# Designing a nanobody against a Coregonus TLDc domain

How does a binder cover a surface that mixes oily side chains with charged ones? Burying nonpolar groups pays only if the shapes fit, and a polar group stripped of water needs a new partner. The site on this TLDc domain-containing protein from Coregonus poses both problems, with aromatic and aliphatic residues lying beside an arginine and a glutamate, mostly on β-strands. All structures and binding outcomes here are predicted by computation, and none is measured.

The target: MGGMDCSTSTLTVIRDNYGQVFGAFCPTTLRISLSYYGTGHTFLFSFSPQLQVYEWKFSNSFFVKGSPDYLAFGGGGGLFGLWLDDGLIHGRSQRCDTFDNDVLSSSDDFLINDLEVWAIS

The starting nanobody: QVQLQESGGGLVQAGGSLRLSCAASGNPVDLYILGWYRQAPGKEREFVAAILRSGTTNYADSVKGRFTISRDNAKNTVYLQMNSLKPEDTAVYYCASLLGRYWGQGTQVTVSS

In silico complex, binder last:
Amino acid sequence: MGGMDCSTSTLTVIRDNYGQVFGAFCPTTLRISLSYYGTGHTFLFSFSPQLQVYEWKFSNSFFVKGSPDYLAFGGGGGLFGLWLDDGLIHGRSQRCDTFDNDVLSSSDDFLINDLEVWAIS
Amino acid sequence: QVQLQESGGGLVQAGGSLRLSCAASGNPVDLYILGWYRQAPGKEREFVAAILRSGTTNYADSVKGRFTISRDNAKNTVYLQMNSLKPEDTAVYYCASLLGRYWGQGTQVTVSS
């Protein structure tokens, strides 16, 4: 275990219904898991309207969670840094303990207009 | 692994122009976001411009209207066209991928008055 996941990276990029672009990078494949996974090299970013990078705050290890009902990056206290529903239609972004991020969209709730997931092993 | 090789730096008079290039290689995920940062003597490295594989761009306020970032996805090369250069643009310019996760070695730009 471990070594092959460390060589794999996933980049998720979203353009929302407000025209804003943001996402997450993690150094592992995205998968369904009952618990959080990933490493502290995971980060959130906003590309537009402002360029911001939100790195690990060393507050917890809640990097990625792939529930059957959603995919989330960053957590704590019931809040998710970036949350995507299972249909990849609706998303949420809130300040989470993991990254101490700003809301990535212009609203806590957004619709996903374009989604790209790039993964290389 | 990611490799980033800058070129095109040099000495130029204020008001002049210079074009930087960065040849990039690596996995497509690592090259999705390419950009330029710069570091002047005694200062922190600062963001200059970035471009997504899709072509969407973002610029630091200090360079908007003067600098243009572009990329050639077939060659995996990113360019920074710098016009109306000022002495305060003097810095080492670094090509970067994934918003600074990977860095090139840097190329010196010196703008004389």
């Amino acid at each position: 275990m471990g070594g092959m996941d460390c060589s794999t990276s996933t980049l998720t990029v979203i353009r929302d219904n407000y025209g804003q672009v943001f996402g997450a990078f993690c150094p592992t494949t995205l998968r369904i898991s009952l618990s959080y996974y990933g490493t502290g090299h995971t980060f959130l970013f906003s590309f537009s309207p402002q360029l911001q990078v939100y790195e690990w705050k060393f507050s917890n290890s809640f990097f990625v969670k792939g529930s059957p009902d959603y995919l989330a990056f960053g957590g704590g206290g019931g809040l998710f840094g970036l949350w995507l529903d299972d249909g990849l239609i609706h998303g949420r972004s809130q300040r989470c303990d993991t990254f101490d991020n700003d809301v990535l969209s212009s609203s806590d709730d957004f619709l996903i207009n374009d989604l790209e997931v790039w993964a290389i092993s | 692994q990611v490799q980033l090789q800058e070129s095109g730096g040099g000495l130029v008079q204020a008001g002049g122009s210079l074009r930087l290039s960065c040849a990039a290689s690596g996995n497509p995920v690592d090259l999705y976001i390419l950009g330029w940062y710069r570091q002047a003597p005694g200062k922190e490295r600062e963001f200059v411009a970035a471009i997504l594989r899709s072509g969407t761009t973002n610029y630091a306020d200090s360079v908007k209207g003067r600098f243009t970032i572009s990329r050639d996805n077939a060659k995996n090369t990113v360019y920074l066209q710098m016009n109306s250069l000022k002495p305060e643009d003097t810095a080492v310019y670094y090509c970067a991928s994934l918003l600074g996760r990977y860095w090139g070695q840097g190329t010196q730009v010196t703008v004389s008055s």

Residues are numbered sequentially along each chain, not by an antibody scheme. Each mutant carries one swap in the binder and is compared with the incumbent, the best design so far. Both chains have a Phe47.

1. The binder's Ala50, in CDR2, rests against the target's Phe47. Does A50M enhance predicted binding? No, it reduces it sharply. Methionine reaches the target's Val21 as well as Phe47, but the pose shifts and CDR1 loses contacts with the target's Trp118 and Ile120. The longer side chain probably fits only by displacing the binder.

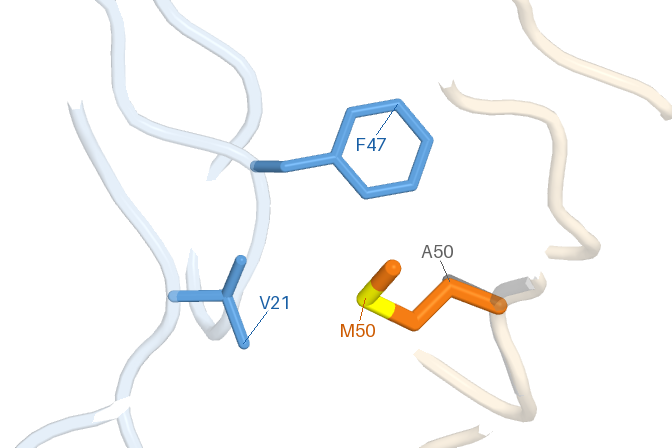
A50M near the target's Val21 and Phe47, with the old binder laid onto the new pose, the old side chain gray, the new one orange and target residues blue. These views use one predicted model apiece and draw its polar contacts as dashes; the text follows the consensus of the predictions, so the two can differ.

2. Leu99 in CDR3 packs against the target's Phe45, Leu51 and Val53. Is the L99Y mutant a predicted improvement? No, it is a long step backward. Tyrosine keeps all three neighbors and adds a hydrogen bond to the backbone of the target's Ser46, so the contacts do not explain the loss. A rigid ring with a polar tip may suit this oily patch poorly.

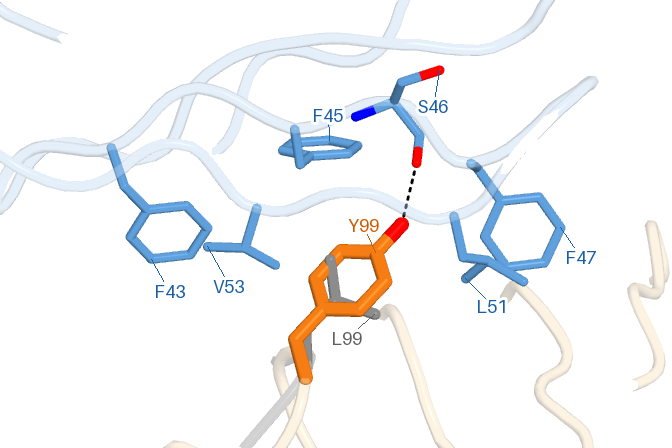
L99Y among the target's Phe45, Ser46, Leu51 and Val53.

3. Pro28 in CDR1 lies against the target's Trp118 and Ile120. Does P28W weaken modelled binding? Yes, it does. Tryptophan keeps only Trp118, and the binder's Arg53 loses its own contact with that residue. The indole may be too bulky to settle here.

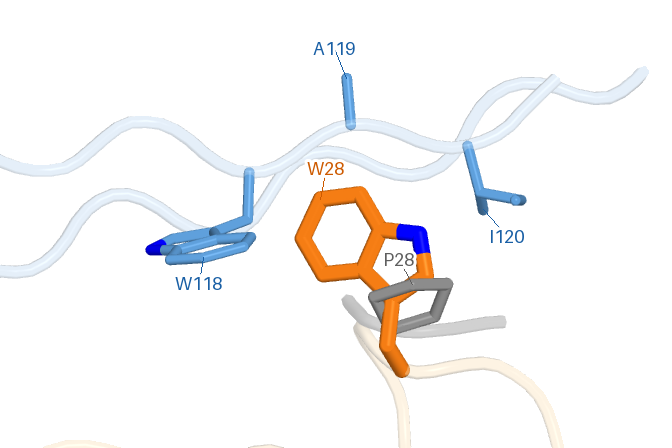
P28W beside the target's Trp118 and Ile120.

4. Asn58 in CDR2 packs on the target's Phe47 and hydrogen-bonds to its backbone. Can the N58F mutant out-bind the incumbent? No, it is predicted to fall short. The binder adopts a different pose, with the ring against the target's Val13, Arg15 and Val21. Phenylalanine cannot replace the amide's hydrogen bond, which may help hold the binder in register.

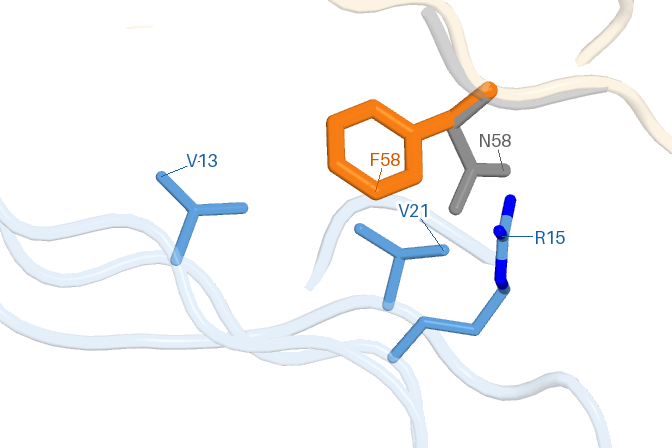
N58F near the target's Val13, Arg15 and Val21, with the old binder laid onto the new pose.

5. Thr56 in CDR2 hydrogen-bonds to the target's Arg15 and touches its Phe47. Is computed binding better after T56D, or not? Better, yes, and this mutant becomes the incumbent. Aspartate forms a salt bridge with Arg15, while the binder's Leu98 gains contact with the target's Phe43. The likely benefit is that a carboxylate answers arginine's positive charge, as a neutral hydroxyl cannot.

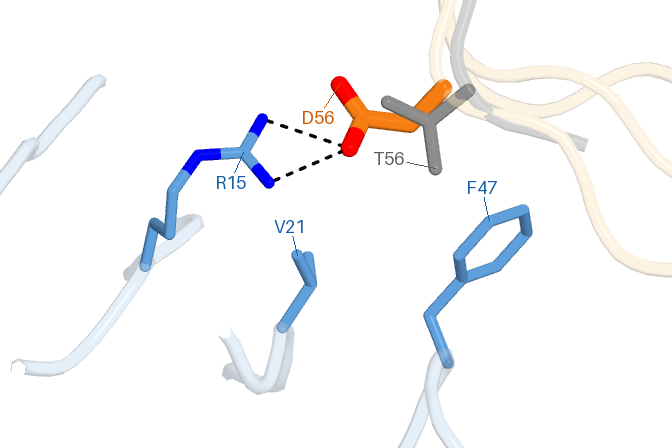
T56D with the target's Arg15, Val21 and Phe47.

6. In the new incumbent, Pro28 packs only on the target's Trp118. Does P28I enhance predicted binding? Yes, and Ile28 is carried forward alongside Asp56. Its partner is still Trp118, so no new contact accounts for the gain. A compact, branched side chain may fit that ring better than proline or tryptophan does, or the loop may benefit from losing proline's constraint.

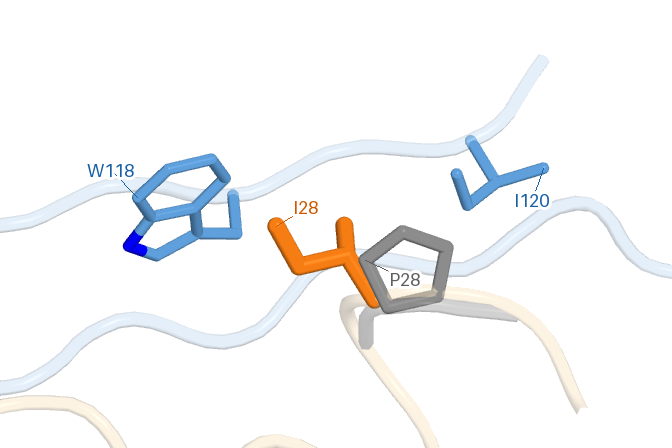
P28I beside the target's Trp118 and Ile120.

7. The binder's Ala50 still sits against the target's Phe47. Is A50L an improvement on the incumbent? No, the prediction is far worse. Leucine adds the target's Leu51, but the binder's Asp56 comes off the target's Phe47, and its Asn58 loses a hydrogen bond to the backbone of the target's Pro49. As with methionine, extra bulk seems to pry neighboring contacts apart.

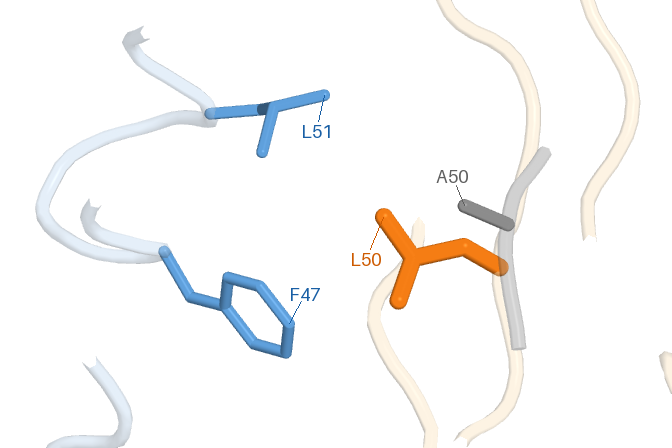
A50L against the target's Phe47 and Leu51.

8. Arg101 in CDR3 only grazes the target's Phe25, His41 and Phe43. Does R101H weaken predicted binding? No, it looks unaffected, and Arg101 stays. Histidine packs on the target's Phe43 and hydrogen-bonds to its Glu55. These contacts are probably peripheral, where a hydrogen bond gains little over one made with water.

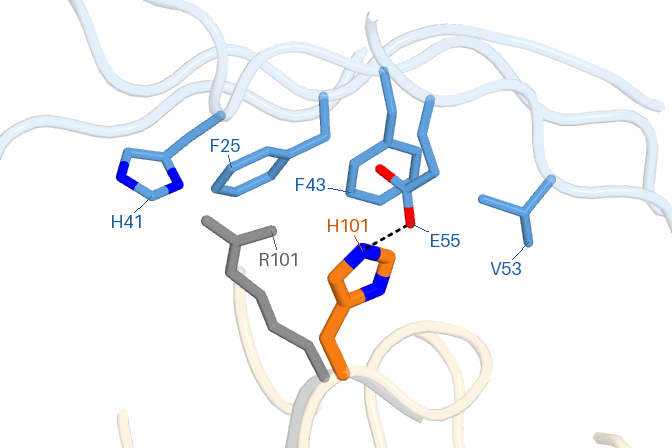
R101H near the target's Phe25, His41, Phe43 and Glu55.

9. Leu52 in CDR2 packs on the target's Phe47. Can the L52F mutant out-bind the incumbent? No, it is expected to fall far short. The ring adds the target's Val13 and Val21, but the binder's Tyr32, Ile33 and Asp56 lose packing on the target's Glu116, Phe45 and Phe47, respectively. Making room for it apparently disturbs the surrounding fit.

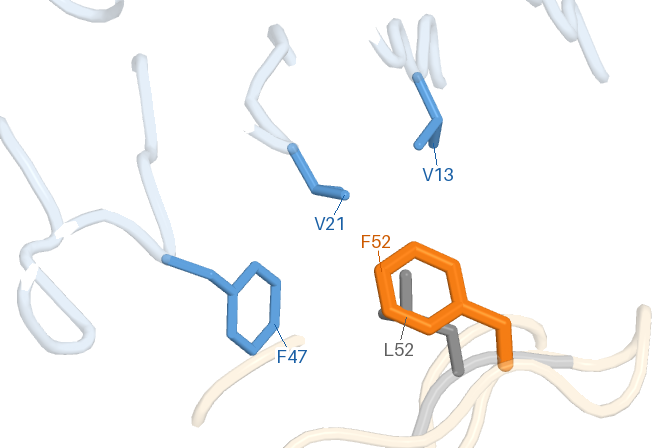
L52F with the target's Val13, Val21 and Phe47.

10. The binder's Asn58 now hydrogen-bonds to the backbone at the target's Phe47 and Pro49, and packs on its Phe47 and Leu51. Is modelled binding better after N58A, or not? It is worse. Alanine retains only the packing on Phe47. Since a small replacement loses ground as a large one did, the missing amide is the likely cause.

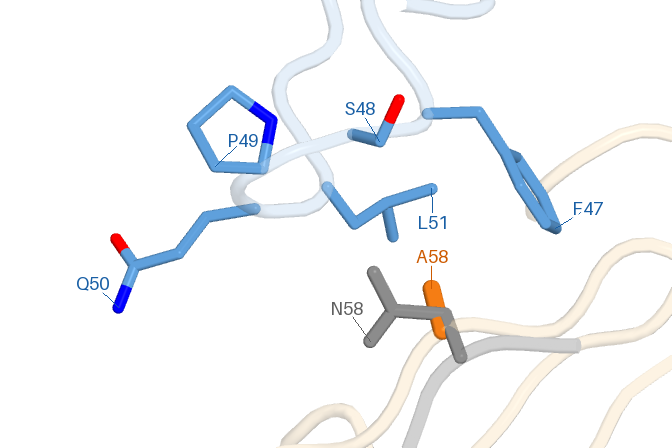
N58A beside the target's stretch from Phe47 to Leu51.

11. Val29 in CDR1 nestles among the target's Phe25, Trp118, Ala119 and Ile120. Does V29M enhance predicted binding? No, it reduces it. Methionine gives up Ala119 and stretches to the target's Ser9, Thr10 and Leu11, while the binder's Asp56 slips off the target's Phe47. A flexible chain costs more to immobilize, and its wider reach may not make up for valine's snug fit.

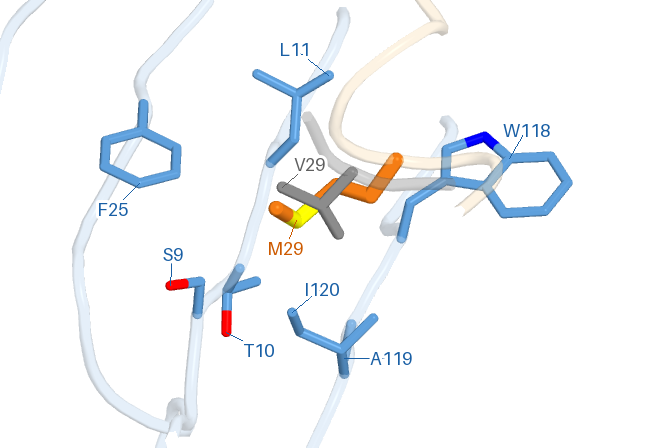
V29M among the target's Ser9, Thr10, Leu11, Phe25, Trp118 and Ile120.

12. The binder's Asn58 bonds to the target's backbone at Phe47 and Pro49. Is the N58Y mutant an improvement? No, it is a predicted step backward. Tyrosine packs on the target's Val21 and Phe47 but makes neither hydrogen bond, and the binder's Ala50 and Asp56 lose touch with that phenylalanine. Its distant hydroxyl seems unable to stand in for a short amide.

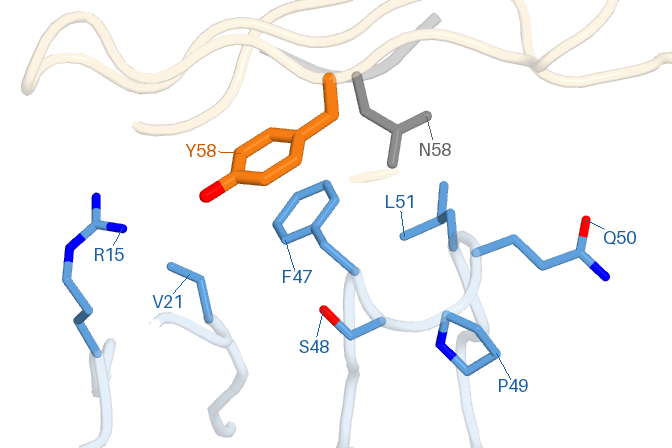
N58Y near the target's Val21, Phe47 and Pro49.

13. The binder's Ile28 leans on the target's Trp118. Does I28V weaken computed binding? No, it is essentially unchanged, and the incumbent keeps isoleucine. Valine touches the same ring, which suggests that the branched shape they share matters more than isoleucine's extra carbon.

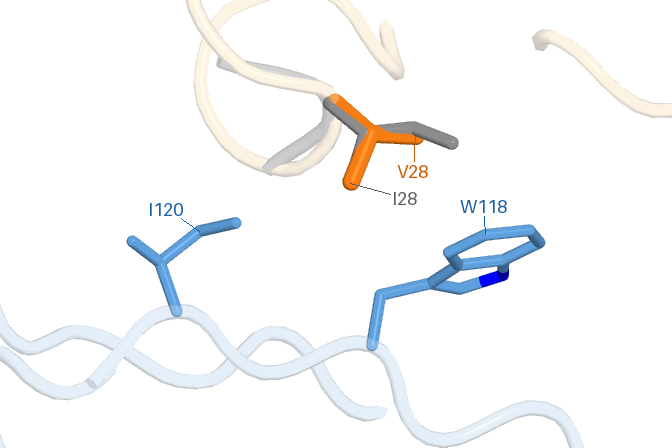
I28V beside the target's Trp118 and Ile120.

14. Leu98 in CDR3 packs on the target's Phe25 and Phe43. Can the L98I mutant out-bind the incumbent? No, the prediction is a tie, so Leu98 remains. Isoleucine meets the target's Leu51 instead, and CDR1 gains contacts with the target's Leu11 and Ile120 while losing some with its Glu116, Trp118 and Ala119. The exchanges appear to cancel.

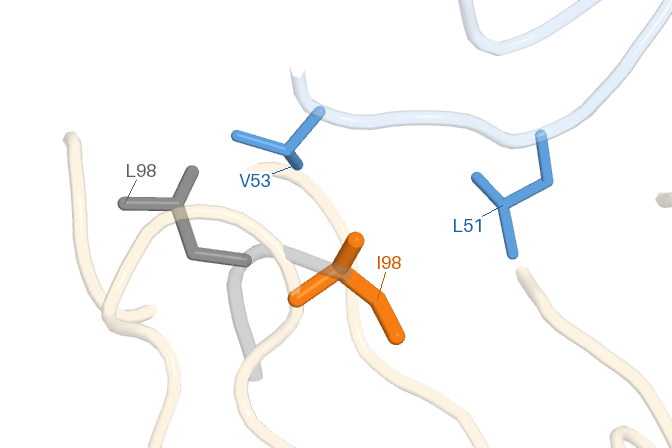
L98I near the target's Leu51 and Val53, with the old binder laid onto the new pose.

15. The binder's Asp56 pairs with the target's Arg15 and also packs on its Phe47. Is predicted binding better after D56S, or not? No, it is worse. Serine hardly reaches either residue. It is shorter and uncharged, so the lost salt bridge is the probable cost.

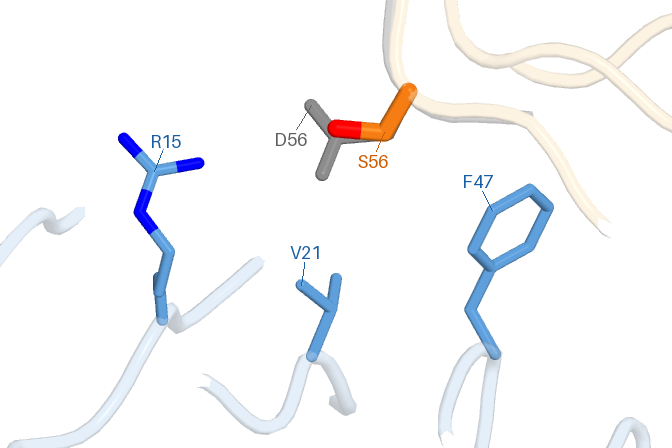
D56S with the target's Arg15, Val21 and Phe47.

16. The incumbent retains Asp56 and its salt bridge to the target's Arg15. Does D56Y enhance modelled binding? No, it reduces it. Tyrosine both packs against Arg15 and hydrogen-bonds to it, so reach is not the obstacle. Threonine, serine and tyrosine all trail aspartate, which points to charge as the useful property.

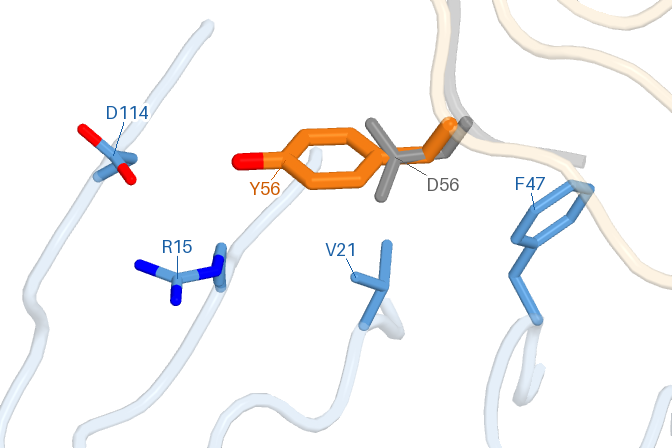
D56Y near the target's Arg15, Val21, Phe47 and Asp114.

17. The binder's Leu52 lies on the target's Phe47. Is the L52S mutant an improvement? No, it is predicted to be much worse. Serine still touches the ring, but packing rearranges elsewhere: the binder's Val29 leaves the target's Trp118 and Ala119, and its Leu98 leaves the target's Phe25. With phenylalanine also faring badly, this position seems to need a nonpolar group of about leucine's size.

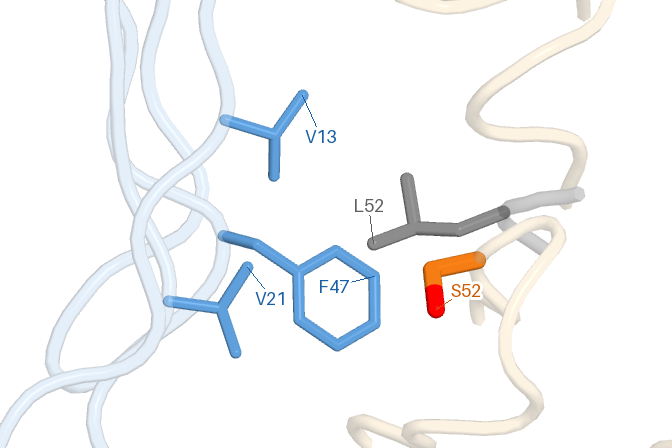
L52S with the target's Val13, Val21 and Phe47.

18. Asn27 in CDR1 touches the target's Ile120. Does N27R weaken predicted binding? Yes, it does. Arginine keeps that contact and adds a hydrogen bond to the backbone of the target's Ser7, while the binder's Val29 trades the target's Ala119 for Ser9 and Leu11. The contacts offer no clear reason, though tethering so flexible a side chain may cost more than the bond returns.

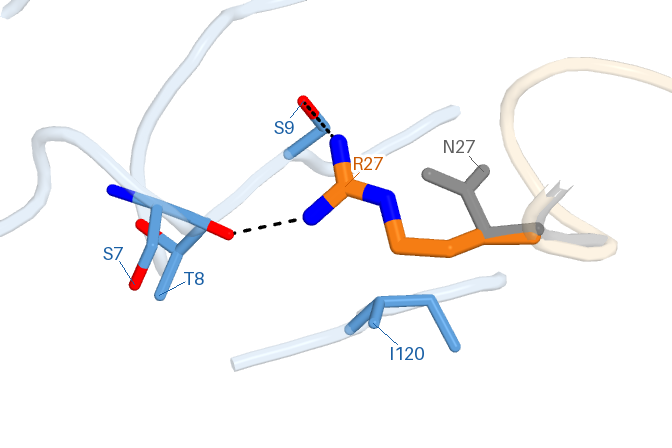
N27R near the target's Ser7, Ser9 and Ile120.

The best design overall carries T56D and P28I. It is predicted to bind far better than the starting nanobody, and its interface is modelled with confidence.

Its sequence: QVQLQESGGGLVQAGGSLRLSCAASGNIVDLYILGWYRQAPGKEREFVAAILRSGDTNYADSVKGRFTISRDNAKNTVYLQMNSLKPEDTAVYYCASLLGRYWGQGTQVTVSS

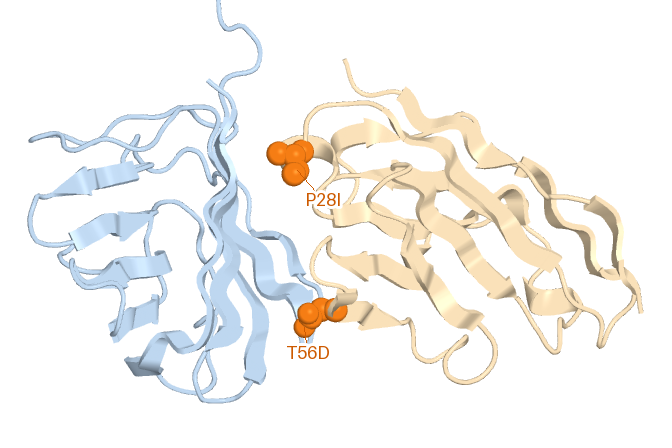
The whole final complex, with the target pale blue, the binder pale orange and the side chains that differ from the start as orange spheres.

What, then, does this target want from a binder? The predictions favor closely fitted aliphatic side chains on its aromatic surface. In CDR1, that means isoleucine or valine at 28 against the target's Trp118, with valine beside it at 29. In CDR2, it means a small alanine at 50 and leucine at 52, both on the target's Phe47. In CDR3, leucine at 99 suits the target's Phe45, Leu51 and Val53, while 98 accepts leucine or isoleucine and the peripheral 101 accepts arginine or histidine.

The favored polar residues have specific partners: the binder's Asp56 for the target's Arg15, and its Asn58 for the backbone at the target's Phe47 and Pro49. The binder's Tyr32, which hydrogen-bonds to the target's Glu116 and packs on its Leu11, Val13 and Trp118, also forms part of the interface, as do the binder's Ile33 and Phe47, but none of these is tested.

The predictions argue most strongly against enlarging binder position 50, putting an aromatic ring at 52 or 99, or shrinking 52 to serine. They also disfavor removing the charge at 56 or the amide at 58, and placing long or bulky side chains at 27, 28 or 29. On this surface, touching more residues is no guarantee of better predicted binding.